A loop phenylalanine lies at the heart of the site addressed here on the DAC domain of DisA, the DNA integrity scanning protein of Clostridium botulinum. The binder is a nanobody, and residues are numbered sequentially along each chain, not by an antibody scheme. All structures and binding effects are computed, not measured.

Target sequence: DKELMNILKIMAPGTPLREGLENILRAKTGGLLILGDSDQILKLVDGGFKINSEYSPSYVYELAKMDGSIVLSSDLKKILCANAQLIPDSSIPTFETGTRHRTADRVAKQTGAIVIAISQRRNIITVYKGGIKYVLRDS

Starting nanobody: QLQLVESGGGLVQAGGSMRLSCAASGSISSKLMGWHRQAPGKQRELVAAIVDDLTVYDDSVKGRFTISRDNTKNTVYLQMNSLKVEDTAVYYCARADSDRAGKVYWGQGTQVTVSS

The two are predicted to dock like this:
């Protein structure tokens, strides 16, 4: 509960993270972002373009144009890589139907990390953490 | 099938300049392209990247290196000025496959050696 409130705080309108997510919606590219750089998370990351730059809403806008995921550091101050494939345990159940959202749900369940999936078709941002699903509506 | 061929490396004195080129066998328009380098005994690290209007630089090269591209020639450049001995490394051109998560294409690398 306290952790959920902190998640909602970092995603509140006007935060750098929220601005980045809204930029990706505006790009109409969709997106997949994982927040965290623990060893458990990084073990699920396959390949991708290593960047290790400071976080910027404009950077994630451009990077979301690539297929795959964007990995952010745990403190949200850096973009670690883009175009990364996330490979969660396929035996982890999910009710999601699209590949992006199924991957996000499984990774969040497996690692406890916050995973964000952005659907251009539905114009929504969905946040996954440990089996909890939260939908942020277009403002 | 996509091929990246680097050129322009060599020996240069500290304080000097050098320009690397990376010719791609296919279109680079709207693609995430970049230069990474690997110094002896170190891991490969980003030097600079470019996608559309955005450029990103490692802090160690900001103000000294400039990444650019010519979409009509399918070529990415790295202009390196004020070179330091610590810039000595093999420089690799890289491109993310925008349609296949996890896939990055790499060139063979070009050696840059900066002598004091």
């Amino acid at each position: 509960d306290k952790e959920l409130m902190n998640i909602l705080k970092i995603m509140a309108p006007g935060t750098p993270l929220r601005e980045g997510l809204e930029n990706i919606l505006r790009a109409k590219t969709g997106g997949l972002l994982i927040l965290g750089d623990s060893d458990q998370i990084l073990k699920l990351v396959d390949g991708g373009f290593k960047i290790n730059s400071e976080y910027s809403p404009s950077y994630v806008y451009e990077l979301a144009k690539m297929d795959g995921s964007i990995v952010l550091s745990s403190d949200l101050k850096k973009i670690l890589c883009a175009n990364a494939q996330l490979i969660p345990d396929s035996s982890i159940p999910t009710f999601e139907t699209g590949t992006r959202h199924r991957t996000a749900d499984r990774v969040a369940k497996q690692t406890g990390a916050i995973v964000i999936a952005i659907s251009q078709r539905r114009n929504i941002i969905t946040v996954y953490k440990g089996g909890i699903k939260y939908v942020l509506r277009d403002s | 099938q996509l091929q990246l061929v680097e050129s322009g490396g060599g020996l240069v004195q500290a304080g000097g300049s050098m320009r690397l080129s990376c010719a791609a066998s296919g279109s680079i328009s709207s693609k995430l392209m970049g230069w990474h380098r690997q110094a002896p005994g170190k891991q490969r690290e980003l030097v600079a990247a470019i996608v559309d209007d955005l450029t990103v630089y490692d802090d160690s090269v900001k103000g000294r290196f400039t990444i650019s591209r010519d979409n009509t020639k399918n070529t990415v450049y790295l202009q390196m000025n004020s070179l330091k001995v610590e810039d000595t490394a093999v420089y690799y051109c890289a491109r993310a496959d925008s349609d296949r998560a996890g896939k990055v294409y790499w060139g063979q690398g070009t050696q840059v050696t900066v002598s004091s």

In the starting design this phenylalanine, target F49, is surrounded by binder L32 from CDR1, H36 from the framework, and A94, A96 and V104 from CDR3. The CDR3 backbone forms hydrogen bonds with target G48, D67 and N83. CDR2 lies against the target helix that carries Y59, E62 and K65, where binder D52 makes a salt bridge with K65 but also sits near the like charge of E62.

The first trial makes the CDR3 mutation D99->E, which is predicted to diminish binding. Either acid only grazes target D67, so the local contacts do not explain the result. Elsewhere the packing shifts, with binder A96 leaving target F49 and binder V51 leaving target E62. The starting design is retained.

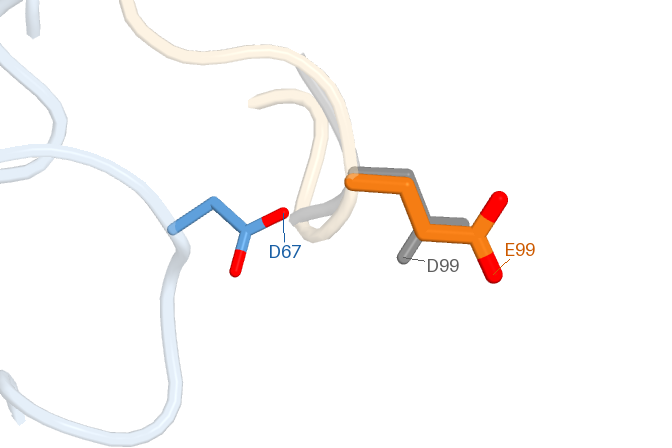
Binder D99->E beside target D67, with the old side chain in gray, the new one in orange and the target in blue. Throughout, dashed lines are the polar contacts of just the one model drawn; the description keeps to bonds found in a majority of the models.

Trial 2 pairs L54->F in CDR2 with S98->P in CDR3 and yields a slightly better predicted binder. The phenylalanine keeps the leucine's contacts with target Y59 and E62 and also reaches I51 and L63. The proline, like the serine, rests against target M66 and makes a backbone hydrogen bond with D67. Wider hydrophobic coverage or a stiffer loop could be responsible, but the trial does not separate them. Both mutations are carried forward.

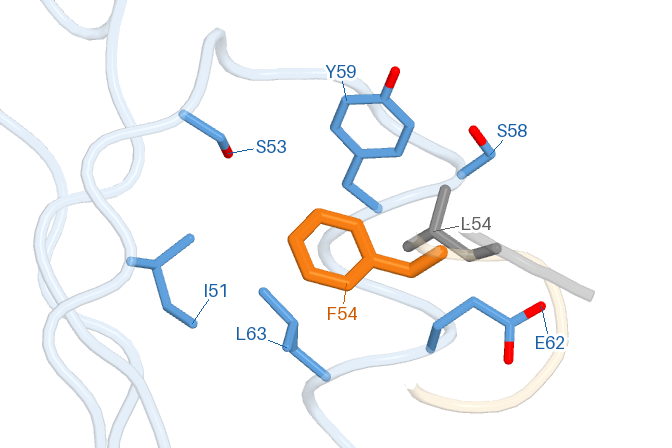
Binder L54->F with target I51, S53, S58, Y59, E62 and L63.

In trial 3, D52->S, D53->G, F54->L and P98->K together leave predicted binding about the same. Two binder acids disappear from the vicinity of target E62, and the new serine hydrogen-bonds to it. However, the salt bridge to target K65 goes, the leucine touches only target S58 and Y59, and the lysine lacks the proline's contact with target M66. Relieved repulsion may offset the lost contacts. The set is not adopted.

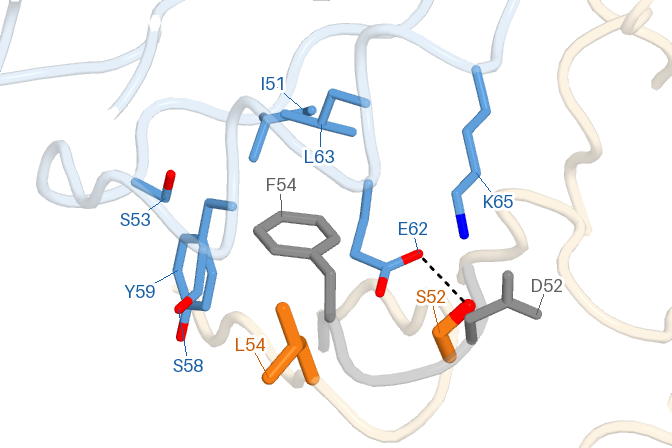
Binder F54->L and D52->S with target residues including Y59, E62, L63 and K65.

Trial 4 combines D53->R with R100->N, producing a poorer predicted binder. An arginine in CDR2 might be expected to pair with target E62, but it finds no stable partner, and residue 100 in CDR3 is marginal to the interface before and after. The loss may be indirect, since binder D52 gives up its salt bridge to target K65 and binder A49 leaves target F49. Neither mutation is kept.

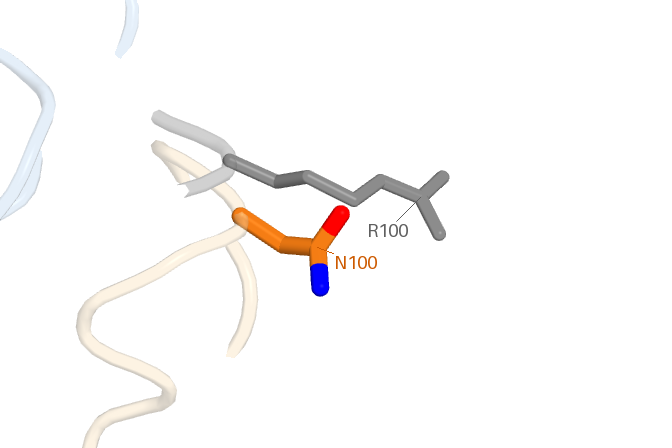
Binder R100->N, with no target residue near enough to be drawn.

Trial 5 introduces G34->W, V51->N, D99->H and V104->M, a set predicted to diminish binding sharply. The nanobody can no longer be placed reliably, so its new contacts are unknown. Beforehand, binder G34 lies at the edge of target F49, and binder V104 sits against target G48 and F49. Larger side chains there could crowd the ring, although no single mutation can be blamed. All four are discarded.

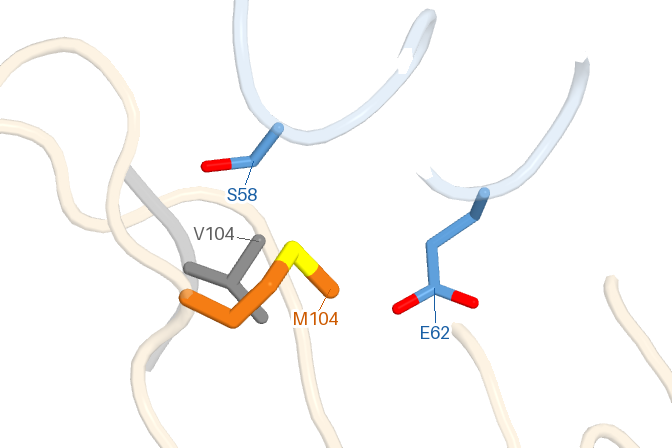
Binder V104->M, with the old binder laid onto the new pose and target S58 and E62 drawn.

With A96->I alone, trial 6 gives a far poorer predicted binder. The CDR3 alanine fits against target F49 and N83, whereas the isoleucine variant has no dependable modelled position. The likely reading is that this space accepts a methyl group but not a branched side chain, however hydrophobic. The alanine stays.

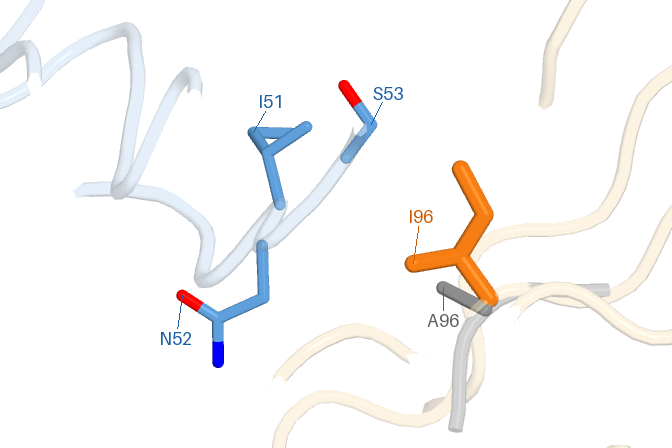
Binder A96->I, with the old binder laid onto the new pose and target I51, N52 and S53 drawn.

Trial 7 places A94->D and R95->D at the base of CDR3 and is predicted to diminish binding greatly. Binder A94 originally contacts target F49, while binder R95 only brushes it. The mutant's placement is too uncertain to interpret, but burying carboxylates beside an aromatic ring would plausibly cost hydration without supplying a partner. The pair is dropped.

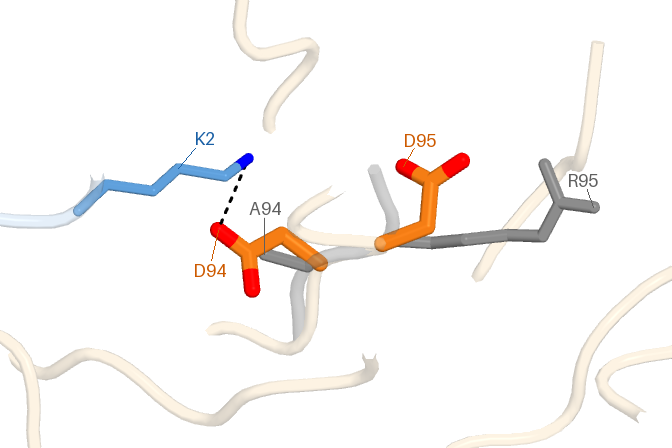
Binder A94->D and R95->D, with the old binder laid onto the new pose and target K2 drawn.

Trial 8 tests D53->E in CDR2, and predicted binding is essentially unchanged. The aspartate sits near the like charge of target E62, and the longer glutamate comes to rest against that residue. Because the charge remains, the added contact probably offers little. The best design so far keeps its aspartate.

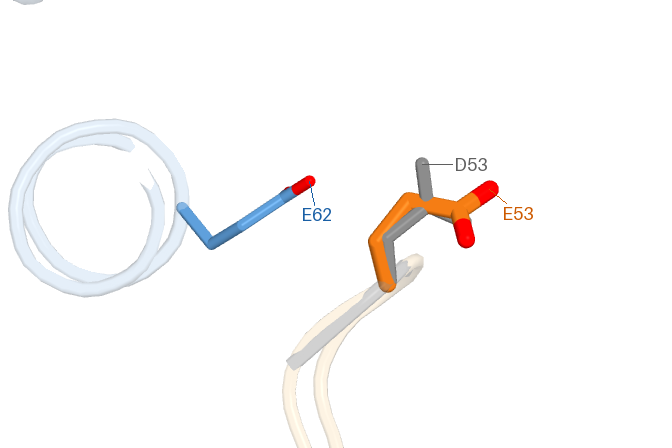
Binder D53->E beside target E62.

The mutation in trial 9, A101->L, makes a much poorer predicted binder. The CDR3 alanine touches target Q85, and the leucine extends to target D67 and G68 as well. At the same time, binder G102 loses its backbone hydrogen bond with target G48, and binder A94 comes away from target F49. The extra bulk appears to gain local contact by unseating the loop, and it is not retained.

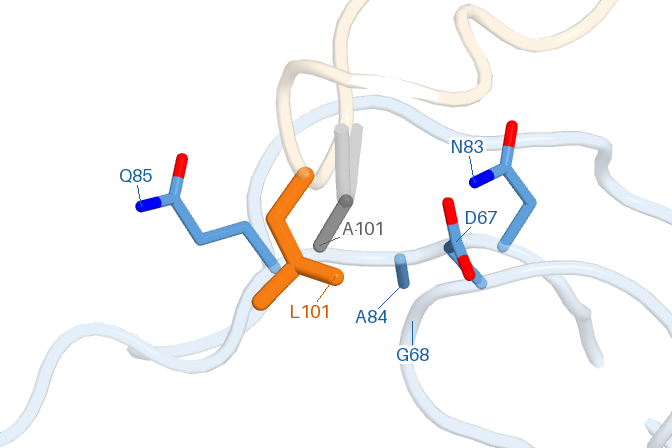
Binder A101->L with target D67, G68, N83, A84 and Q85.

Trial 10 makes V56->T in CDR2, which is predicted to boost binding slightly. The valine leans on target S53, whereas the threonine hydrogen-bonds to the backbone of target I51. Threonine has nearly the shape of valine with a hydroxyl in place of one methyl, so it likely satisfies a polar backbone group without needing more room. It joins the best design so far.

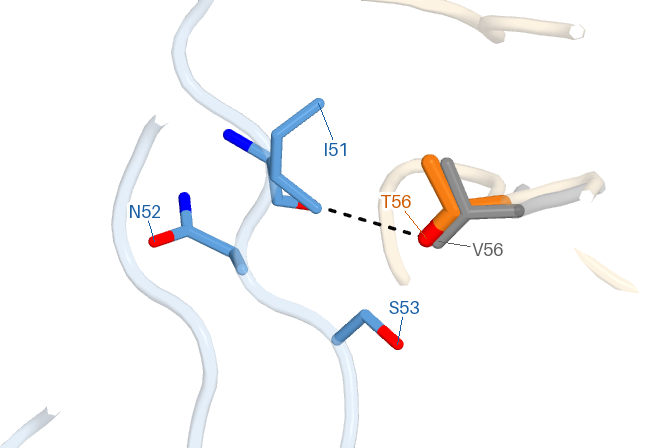
Binder V56->T with target I51, N52 and S53.

Trial 11 applies the reversions F54->L and P98->S and gives a comparable predicted binder. The leucine stays on the target helix at S58, Y59 and E62 but does not reach I51, S53 or L63. The serine preserves the backbone bond with target D67 while losing contact with M66. Binder V51 and T56 now touch target Y59, which may compensate. The best design so far is unchanged.

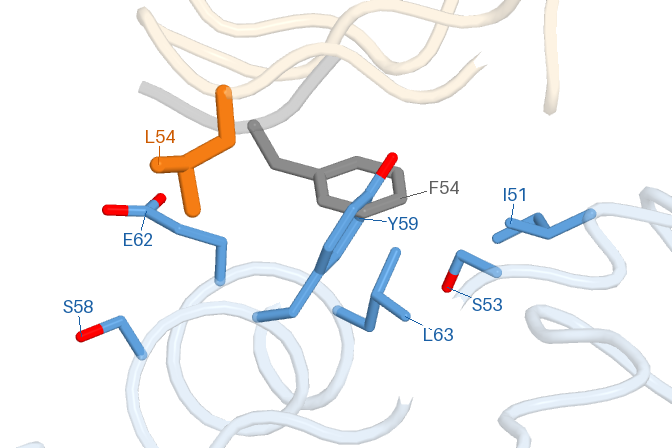
Binder F54->L with target I51, S53, S58, Y59, E62 and L63.

In trial 12, F54->L accompanies D97->S, with no appreciable effect on predicted binding. The leucine covers only target S58 and Y59, and binder residue 97 loses its backbone hydrogen bond to target N83. New contacts, from binder A49 to target I51 and from binder V51 to target Y59, may balance these losses. The pair is not carried forward.

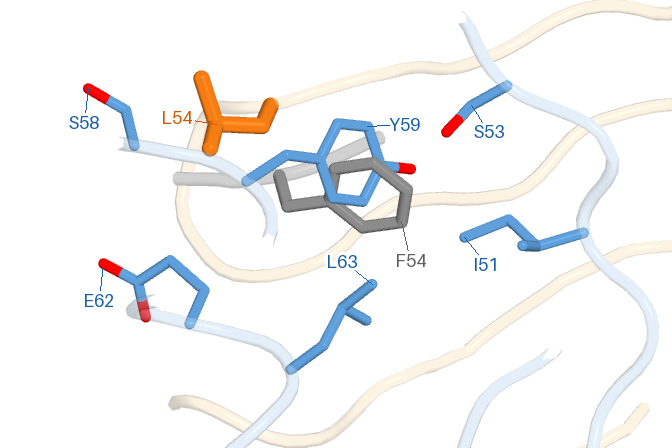
Binder F54->L among target I51, S53, S58, Y59, E62 and L63.

Trial 13 brings together T56->S, A96->G, D97->P and D99->Y, and the result is a far poorer predicted binder. The glycine largely surrenders the alanine's packing against target F49, M66 and N83. The proline touches target N83 but lacks the earlier backbone hydrogen bond. The serine bonds to target S53 instead of I51, and the tyrosine scarcely meets target D67. Binder H36 and A49 also leave target F49, which suggests a loosened enclosure around the ring, though the individual effects are unresolved. The set is rejected.

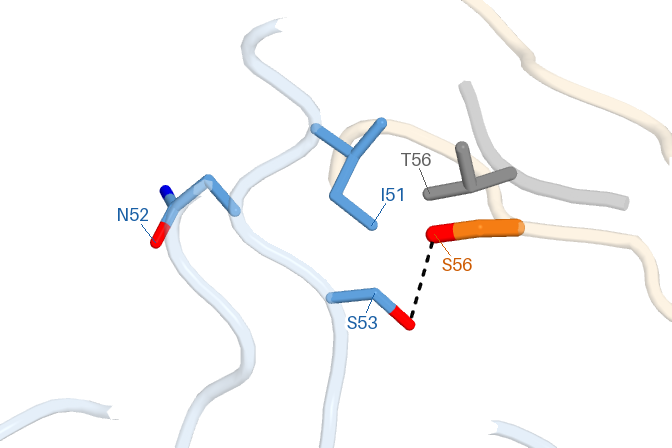
Binder T56->S with target I51, N52 and S53.

G102->H, the mutation in trial 14, is predicted to diminish binding severely. The CDR3 glycine pairs its backbone with those of target G48 and N83. The histidine keeps the N83 bond and adds both packing and a hydrogen bond at target Q85, but the G48 bond is lost, as it is with A101->L. Close backbone pairing here seems to matter more than added side-chain contact, and the glycine remains.

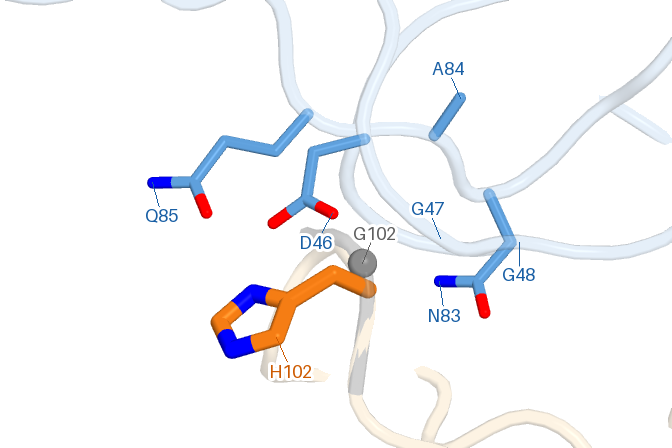
Binder G102->H with target D46, G47, G48, N83, A84 and Q85.

Trial 15 combines D52->S, F54->L, D97->S and P98->S to give a better predicted binder. Binder S52 rests against target E62 without a like charge, at the price of the salt bridge to K65, and binder D53 is no longer close to E62 either. The leucine lies on target S58 and Y59. Binder S97 and S98 maintain the backbone bonds to target N83 and D67, and binder R100 regains one to N83. Less repulsion from an acidic surface is a plausible cause, but each mutation has already appeared in a neutral trial, so the gain can be assigned only to the combination. This becomes the best design so far.

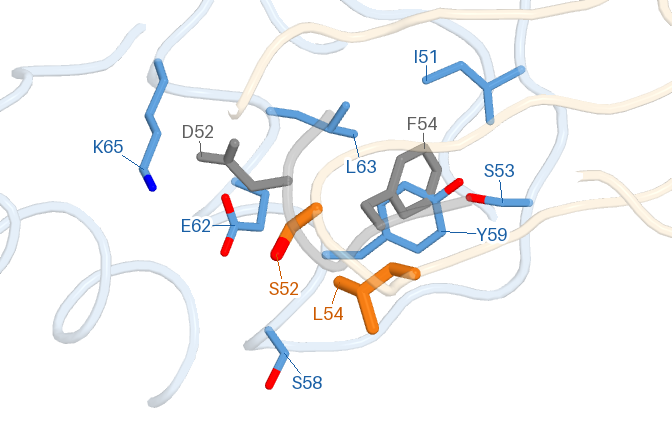
Binder F54->L and D52->S with target residues including S58, Y59, E62 and K65.

Trial 16 makes L54->F on its own, and predicted binding holds steady. The ring keeps the leucine's contacts with target S58 and Y59 and adds E62, but it does not reach target I51 and L63 as it does in trial 2. In this background either hydrophobic side chain seems adequate, and the leucine is kept.

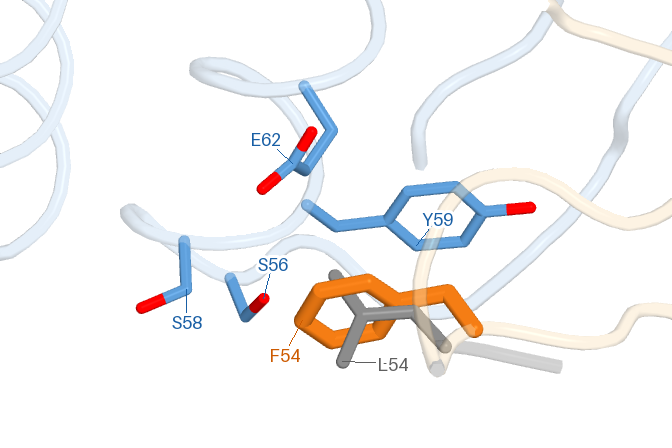
Binder L54->F with target S56, S58, Y59 and E62.

The best design overall is that of trial 15. It differs from the start by D52->S, V56->T and D97->S and is a far better predicted binder, with a confidently modelled interface.

Final nanobody: QLQLVESGGGLVQAGGSMRLSCAASGSISSKLMGWHRQAPGKQRELVAAIVSDLTTYDDSVKGRFTISRDNTKNTVYLQMNSLKVEDTAVYYCARASSDRAGKVYWGQGTQVTVSS

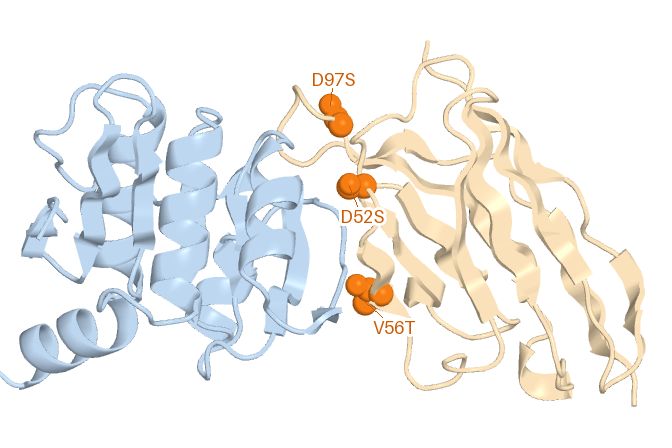
The whole final complex, with the target in pale blue, the binder in pale orange and the side chains that differ from the start as orange spheres.

For this target, the predictions favor a close, mostly nonpolar enclosure of F49, built from binder L32, H36, A49, A94, A96 and V104. They also favor a CDR3 whose backbone can hydrogen-bond to target G48, D67 and N83, through binder S97, S98, R100 and G102. Small side chains appear essential to this fit: alanine at binder positions 96 and 101 and glycine at 102, where each enlargement tried alone is predicted to diminish binding greatly.

In CDR2, the predictions favor threonine at binder position 56, whose hydroxyl bonds to target Y59 in the final model, and accept either leucine or phenylalanine at 54 against the helix. Neutral serines at binder positions 52 and 97 are favored as part of a combination, and the salt bridge to target K65 appears dispensable. The predictions argue against acids at the base of CDR3, glutamate at binder position 99, added bulk around target F49, and side-chain contacts gained at the expense of backbone pairing with target G48.